Researcher: The target is dynein light chain from Steinernema: MKHLNIAQNSMQYDAGFEFATVHISSLPQPLLEEACNVASASMRNSDHELDVAIDLKRHFDEKHGGYWHCVVGRNFGSFVTHDDGNLCYFKVGKTSVLLFRTYTQLSHFLRCRPT

The starting minibinder is: MIIFEKDGITVERDEDGNSYLTIKVGSTEVEIFLPKGDRISVATDNYRLVIPALDEKYVIYKDA

Predicted starting complex, target first:
């Protein structure tokens, strides 16, 4: 059974089981829990943080629509300007995860139909 | 020093070995600070980026 303990508003809480500590979130609670659960499951199945980022992005792209972006690492800071209100920044064990959605792709200038 | 800049993604490294990643998408801008000695992994659009510790090389590729 997966253990999940979420704390918001930049507070971290460790309870003796590995759990998610939520620093920032504008996601609905079910989506936030889903993000933490997918991240935790991916970390159990892979030693590579890139796989975690890919798993989260693909999962959310497929299931919730939009264009999702994911950053995974042990220690990084983040600053977000002009987000659309779909972002979370949480920690599972020593691993920090930033997951956010945008309405457009990175390469929207290059995403034109083939000529 | 900028070591990668394309499609709204910028990766910089300073003299102390810290890395700075900027991801600009529409009106959203995300700035990531990575201390020397740490690694981040990024999945955004079809980019897959690994910005490793100072003694490792970074990897940037486009998926599909």
């Amino acid at each position: 059974m997966k253990h999940l303990n979420i704390a918001q508003n930049s507070m971290q809480y460790d309870a003796g089981f590995e759990f998610a500590t939520v620093h920032i979130s504008s996601l609905p609670q079910p989506l936030l829990e889903e993000a933490c659960n997918v991240a935790s499951a991916s970390m159990r199945n892979s030693d590579h943080e890139l796989d975690v980022a890919i798993d989260l992005k693909r999962h959310f792209d497929e299931k919730h629509g939009g264009y999702w972006h994911c950053v995974v690492g042990r220690n990084f800071g983040s600053f977000v300007t002009h987000d659309d209100g779909n972002l979370c920044y949480f920690k599972v064990g020593k691993t920090s995860v930033l997951l956010f959605r945008t309405y457009t792709q990175l390469s929207h200038f290059l995403r034109c139909r083939p000529t | 020093m900028i070591i990668f800049e394309k499609d709204g993604i910028t990766v910089e490294r300073d003299e102390d070995g810290n890395s700075y990643l900027t991801i600009k998408v529409g009106s959203t801008e995300v700035e990531i600070f990575l201390p020397k000695g740490d690694r981040i992994s990024v999945a955004t659009d079809n980019y897959r980026l690994v910005i490793p510790a100072l003694d490792e090389k970074y990897v940037i590729y486009k998926d599909a």

Modeller: Every structure and binding outcome here is a computational prediction, not a measurement.

Researcher: Does the binder gain or lose affinity with I32->H, D38->Y and T44->S?

Modeller: It loses a great deal of predicted affinity. Originally, I32 rests against target F76 and S78, while D38 and T44 hydrogen-bond to target N75 and H69 respectively. The variant has no reliable pose. Polar histidine may suit the aromatic patch poorly, but no mutation is isolated.

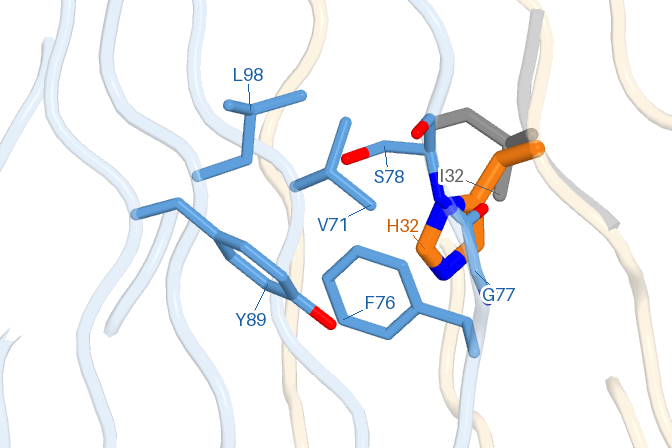
I32->H on the earlier pose near target F76 and S78, with the old side chain gray, the new orange and target residues blue. Here and below, any dashes link polar atoms that lie close in one sampled model; the text follows the consensus of the predictions, so the two can differ.

Researcher: Would I40->Y, S41->L and V42->W outcompete the starting design?

Modeller: No, it is expected to lose badly. Binder I40 and V42 both contact target V71, and S41 between them hydrogen-bonds to the backbone of target L50. No dependable complex emerges, perhaps because three larger side chains crowd this strand away from the target.

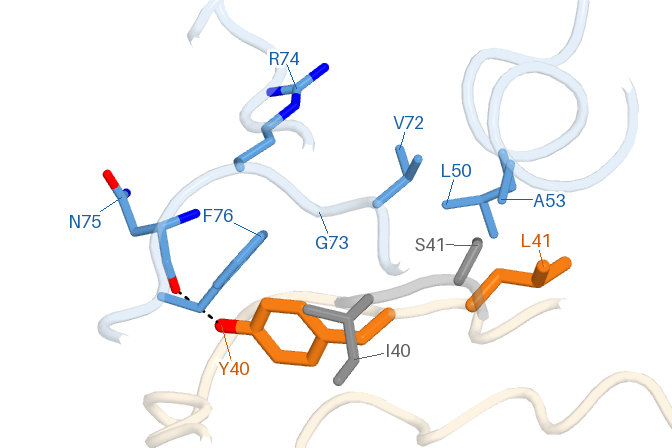
S41->L and I40->Y near target L50, V72 and F76.

Researcher: Are I23->P, S27->W and V30->Y neutral for binding?

Modeller: No, they are predicted to be very detrimental. Binder I23 and S27 only graze the target, whereas V30 nestles against target V80 and F100. The new pose is uncertain. Proline could disrupt its strand, and tyrosine could overfill the valine's space.

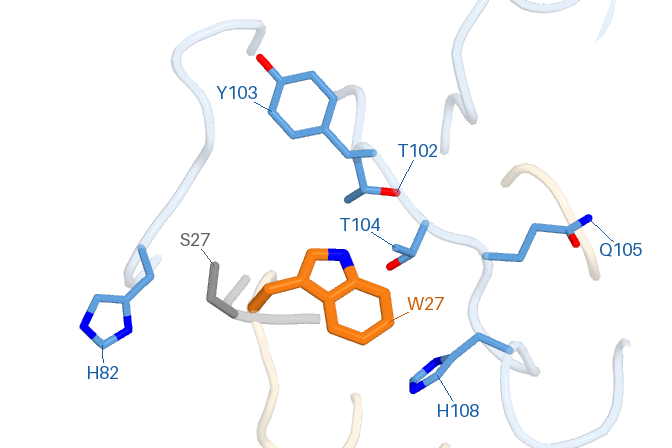
S27->W on the earlier pose, near target H82, T102 and Y103.

Researcher: Y47->D, E56->D and K62->R: keep or toss?

Modeller: Toss; modelled binding worsens sharply. Of these, only Y47 even brushes the target, so direct contacts explain little. Elsewhere, hydrogen bonds to target H82 and H69 disappear, while a hydrogen bond to target D83 and a salt bridge to its K57 form.

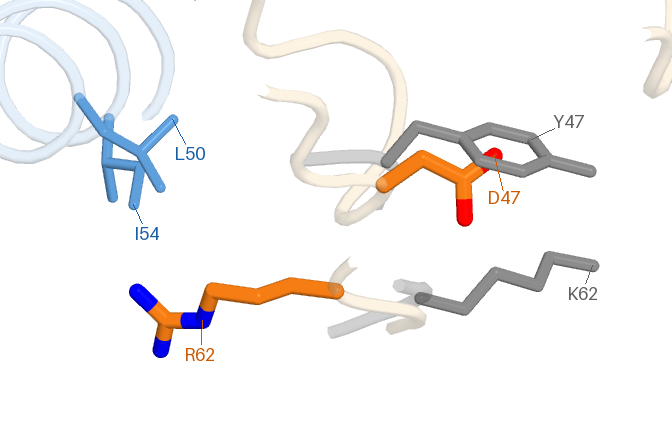
K62->R and Y47->D with target L50 and I54, the old binder laid onto the new pose.

Researcher: Do S27->K, E29->K and D45->L raise or lower affinity?

Modeller: They raise predicted affinity, and all three carry forward. In a binder loop, L45 keeps contact with target Q105 and trades target L106 for H69. Binder G26 now bonds to that L106, backbone to backbone. K29 retains its backbone bond to target T81, which K27 merely skims. Leucine may suit the histidine ring, though the credit cannot be divided.

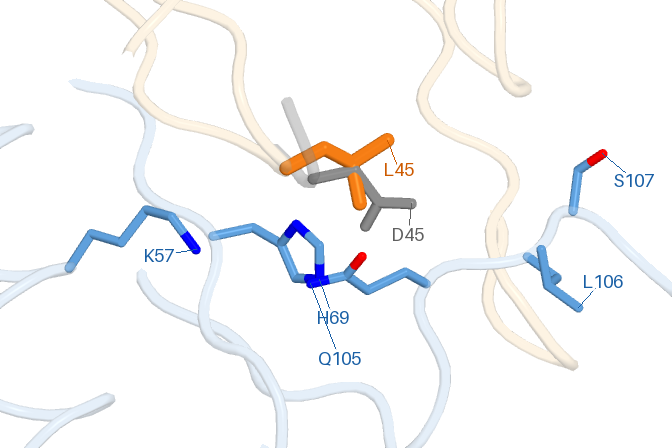
D45->L near target H69, Q105 and L106.

Researcher: Would adding G26->D, L49->D and V50->E beat this new design?

Modeller: No, it is predicted to fall far behind. Binder D26 hydrogen-bonds to target Y103 and T104 instead of L106, and the pose shifts. Binder positions 49 and 50 lose their light contact with target L50. Adjacent acids probably make poor replacements in this hydrophobic stretch of strand.

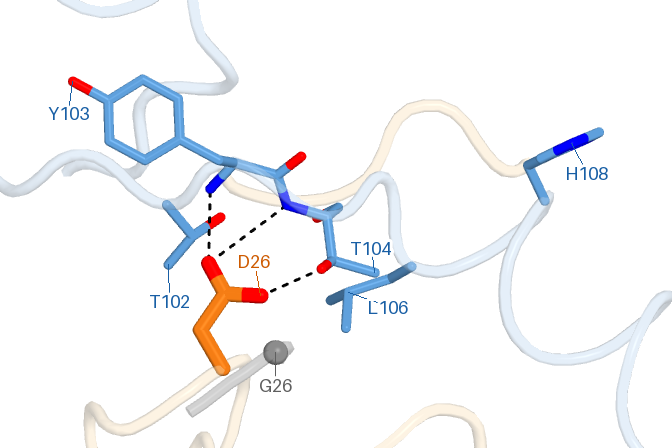
G26->D near target Y103, T104 and L106.

Researcher: Is the combination G8->N, G26->Y and V42->E neutral?

Modeller: No, computed binding suffers greatly, with no trustworthy pose. Binder V42 had leaned on target V71, a nonpolar partner unlikely to welcome a charge. Replacing two loop glycines may also restrict useful backbone shapes.

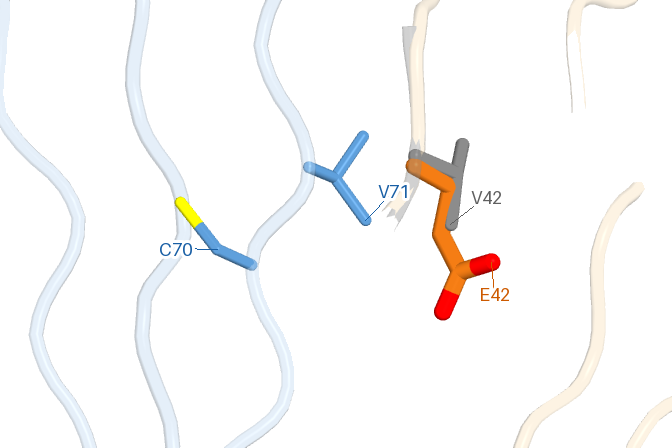
V42->E near target C70 and V71.

Researcher: V25->S, S41->W and L45->Q: keep or toss?

Modeller: Toss; predicted binding is much weaker. Binder W41 reaches target G73 but lacks serine's hydrogen bond to the target's L50 backbone. S25 bonds to target T104's backbone but loses target Q105, and Q45 exchanges target H69 for Y67. The new contacts apparently cannot make up for the old.

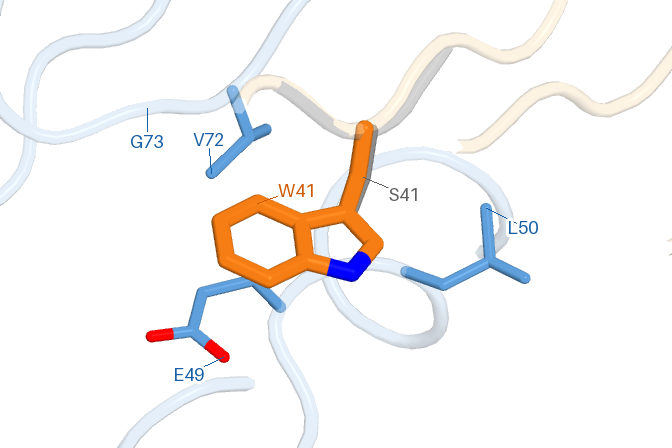
S41->W near target E49, L50 and G73.

Researcher: Tell me whether D7->E, I23->Q and V25->M gain or lose affinity.

Modeller: They lose heavily in the prediction. Binder Q23 only grazes target F100, where isoleucine had fitted closely, and E7 loses a faint contact with target S107. M25 reaches target H69 and F100 instead of T104 and Q105. A polar amide beside the phenyl ring may contribute to the loss.

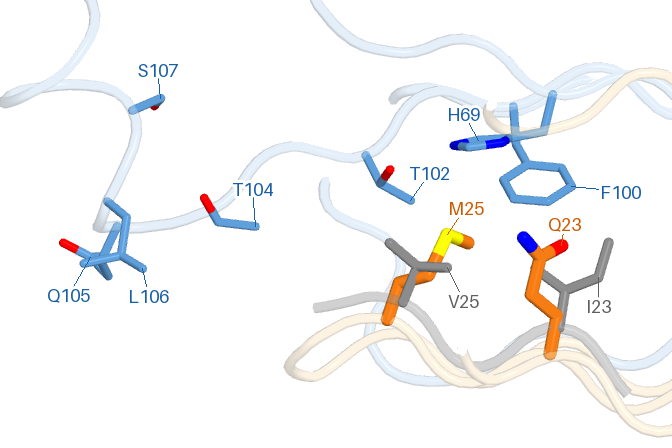
V25->M and I23->Q near target H69, F100 and T102.

Researcher: Would K29->R, F33->I and L49->N outcompete the best design so far?

Modeller: No, that design is expected to lose by a wide margin. Binder positions 29 and 33 keep their backbone bonds to target T81 and G77, and position 49 loses only a glancing contact. Binder G26's bond to target L106 also goes, but the mutated residues' contacts do not explain so large a drop.

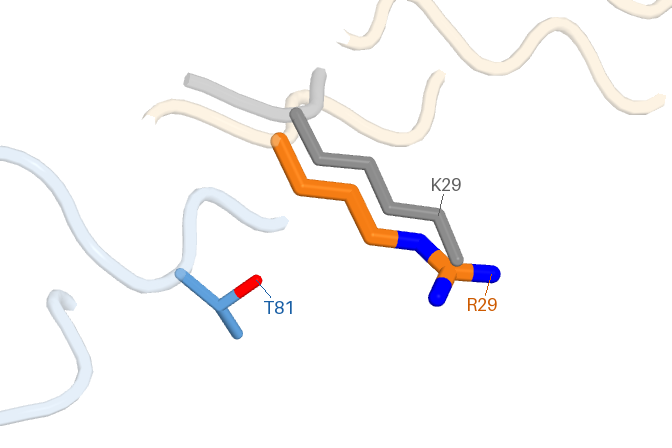
K29->R beside target T81.

Researcher: Are V25->H, V30->A and T44->A neutral as far as binding goes?

Modeller: No, they are predicted to be beneficial, and all three are kept. Binder H25 lies against target Y67 and hydrogen-bonds to target T102. A30 still meets target V80 and F100. A44 loses threonine's hydrogen bond but stays against target H69, which now bonds to binder L45's backbone. Smaller side chains may let the strands settle while histidine supplies both a ring and a polar group, though the effects are inseparable.

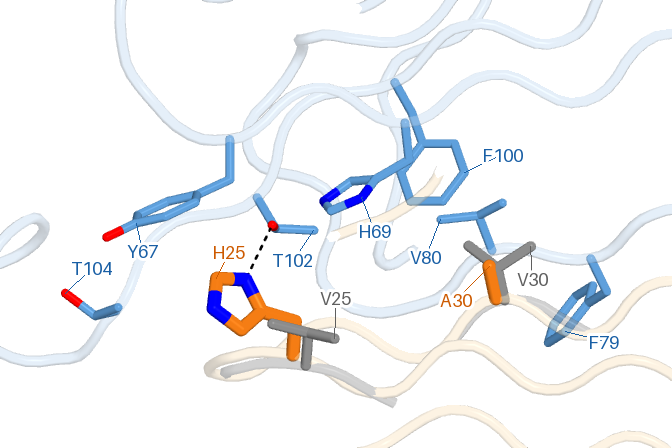
V25->H and V30->A near target Y67, V80, F100 and T102.

Researcher: A30->Y, R39->K and L45->M on that design: keep or toss?

Modeller: Toss; computed binding drops steeply. Binder K39 and M45 behave much like their predecessors. Y30 adds contact with target L87, but binder T28 loses its hydrogen bond to target H82. As with the earlier tyrosine here, bulk may be displacing the strand.

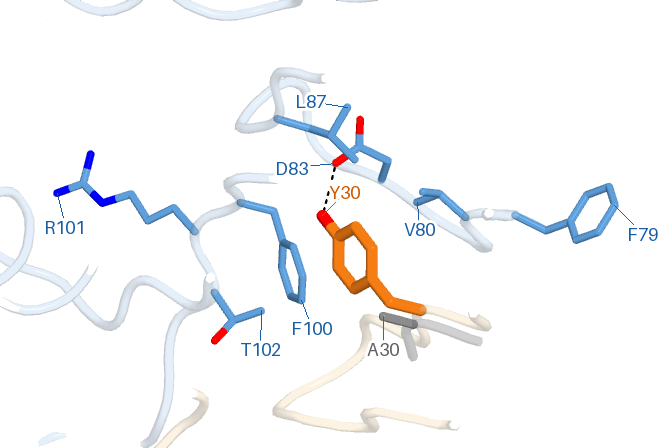
A30->Y near target V80, L87 and F100.

Researcher: Does affinity rise or fall with K29->Y, L34->M and R48->I?

Modeller: Predicted affinity falls a long way. Binder Y29 preserves the backbone bonds to target T81, and M34 remains peripheral. On the target helix, binder I48 touches L50 and I54 rather than I54 and K57, and binder A43 loses I54. Arginine's reach may matter there.

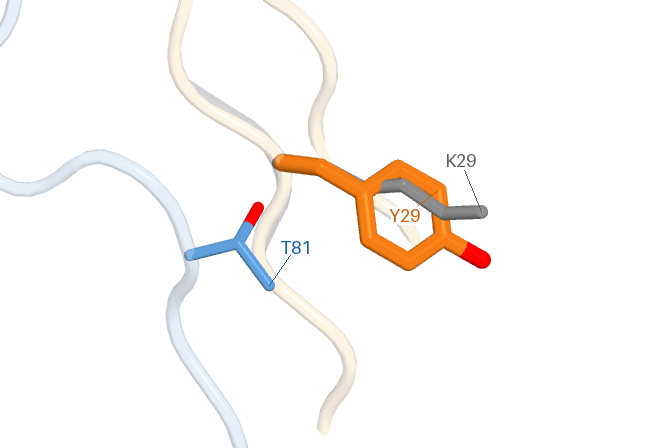
K29->Y beside target T81.

Researcher: Would H25->F, S41->T and V50->I win against the best design so far?

Modeller: No, it is modelled as far weaker. Binder F25 loses the contact with target Y67 and the hydrogen bond to target T102. T41 bonds to the backbone of target E49 rather than L50, while I50 keeps valine's contact with that leucine. Similar side chains may not be interchangeable where hydrogen bonds need exact geometry.

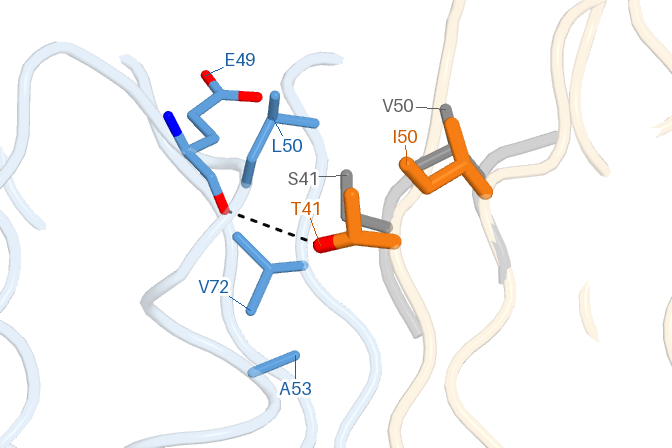
S41->T and V50->I near target E49 and L50.

Researcher: Is it neutral to make H25->V, I40->V and Y61->R?

Modeller: No, it is predicted to be strongly detrimental. Restoring binder V25 recovers contact with target T104 and Q105 but sacrifices target Y67 and the T102 hydrogen bond. The shorter V40 no longer reaches target V71, and R61 stays marginal. With three mutations, this does not isolate histidine's value.

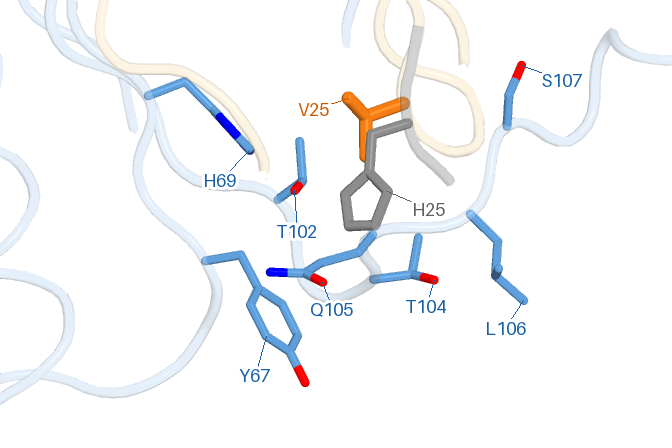
H25->V near target Y67, T102, T104 and Q105.

Researcher: H25->I, F33->N and S41->Y: keep or toss?

Modeller: Toss; expected binding is much poorer. Binder I25 and Y41 touch additional target residues but lose the hydrogen bonds to target T102 and L50 respectively. N33 keeps its backbone bond to target G77. Broader contact seems a poor substitute for well-placed polar groups.

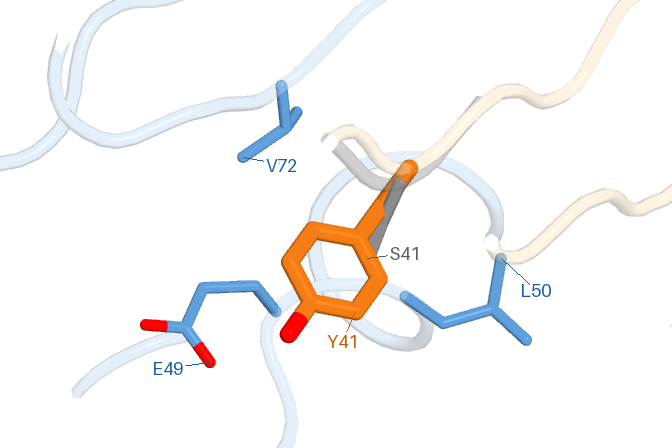
S41->Y near target E49, L50 and V72.

Researcher: Which design is best overall?

Modeller: The one combining S27->K, E29->K and D45->L with V25->H, V30->A and T44->A. Its interface is confidently modelled, and it is predicted to bind far better than the start: MIIFEKDGITVERDEDGNSYLTIKHGKTKAEIFLPKGDRISVAALNYRLVIPALDEKYVIYKDA

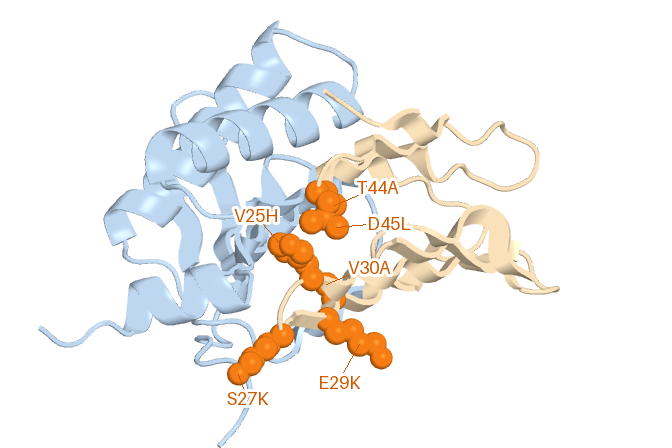
The final complex, with the target pale blue, the binder pale orange and side chains differing from the start as orange spheres.

Researcher: What does this target want from a binder?

Modeller: The predictions favor two strands paired with the target's own. Binder positions 29, 31 and 33 make backbone bonds to target T81, F79 and G77, and positions 41 and 43 to target V72 and C70. Hydrophobic binder residues I32, I40 and V42 cover the patch formed by target V71 and F76, while binder A43, R48 and V50 meet the target helix.

They also favor small side chains at binder positions 30 and 44, leucine at 45 against target H69, histidine at 25 by target Y67 and T102, and serine at 41 bonding to the target's L50 backbone.

They argue against tyrosine at binder position 30, anything larger than serine at 41, bulk or charge at 42, and polar replacements for binder L49. Because the mutations always come in groups, each of these preferences is an inference.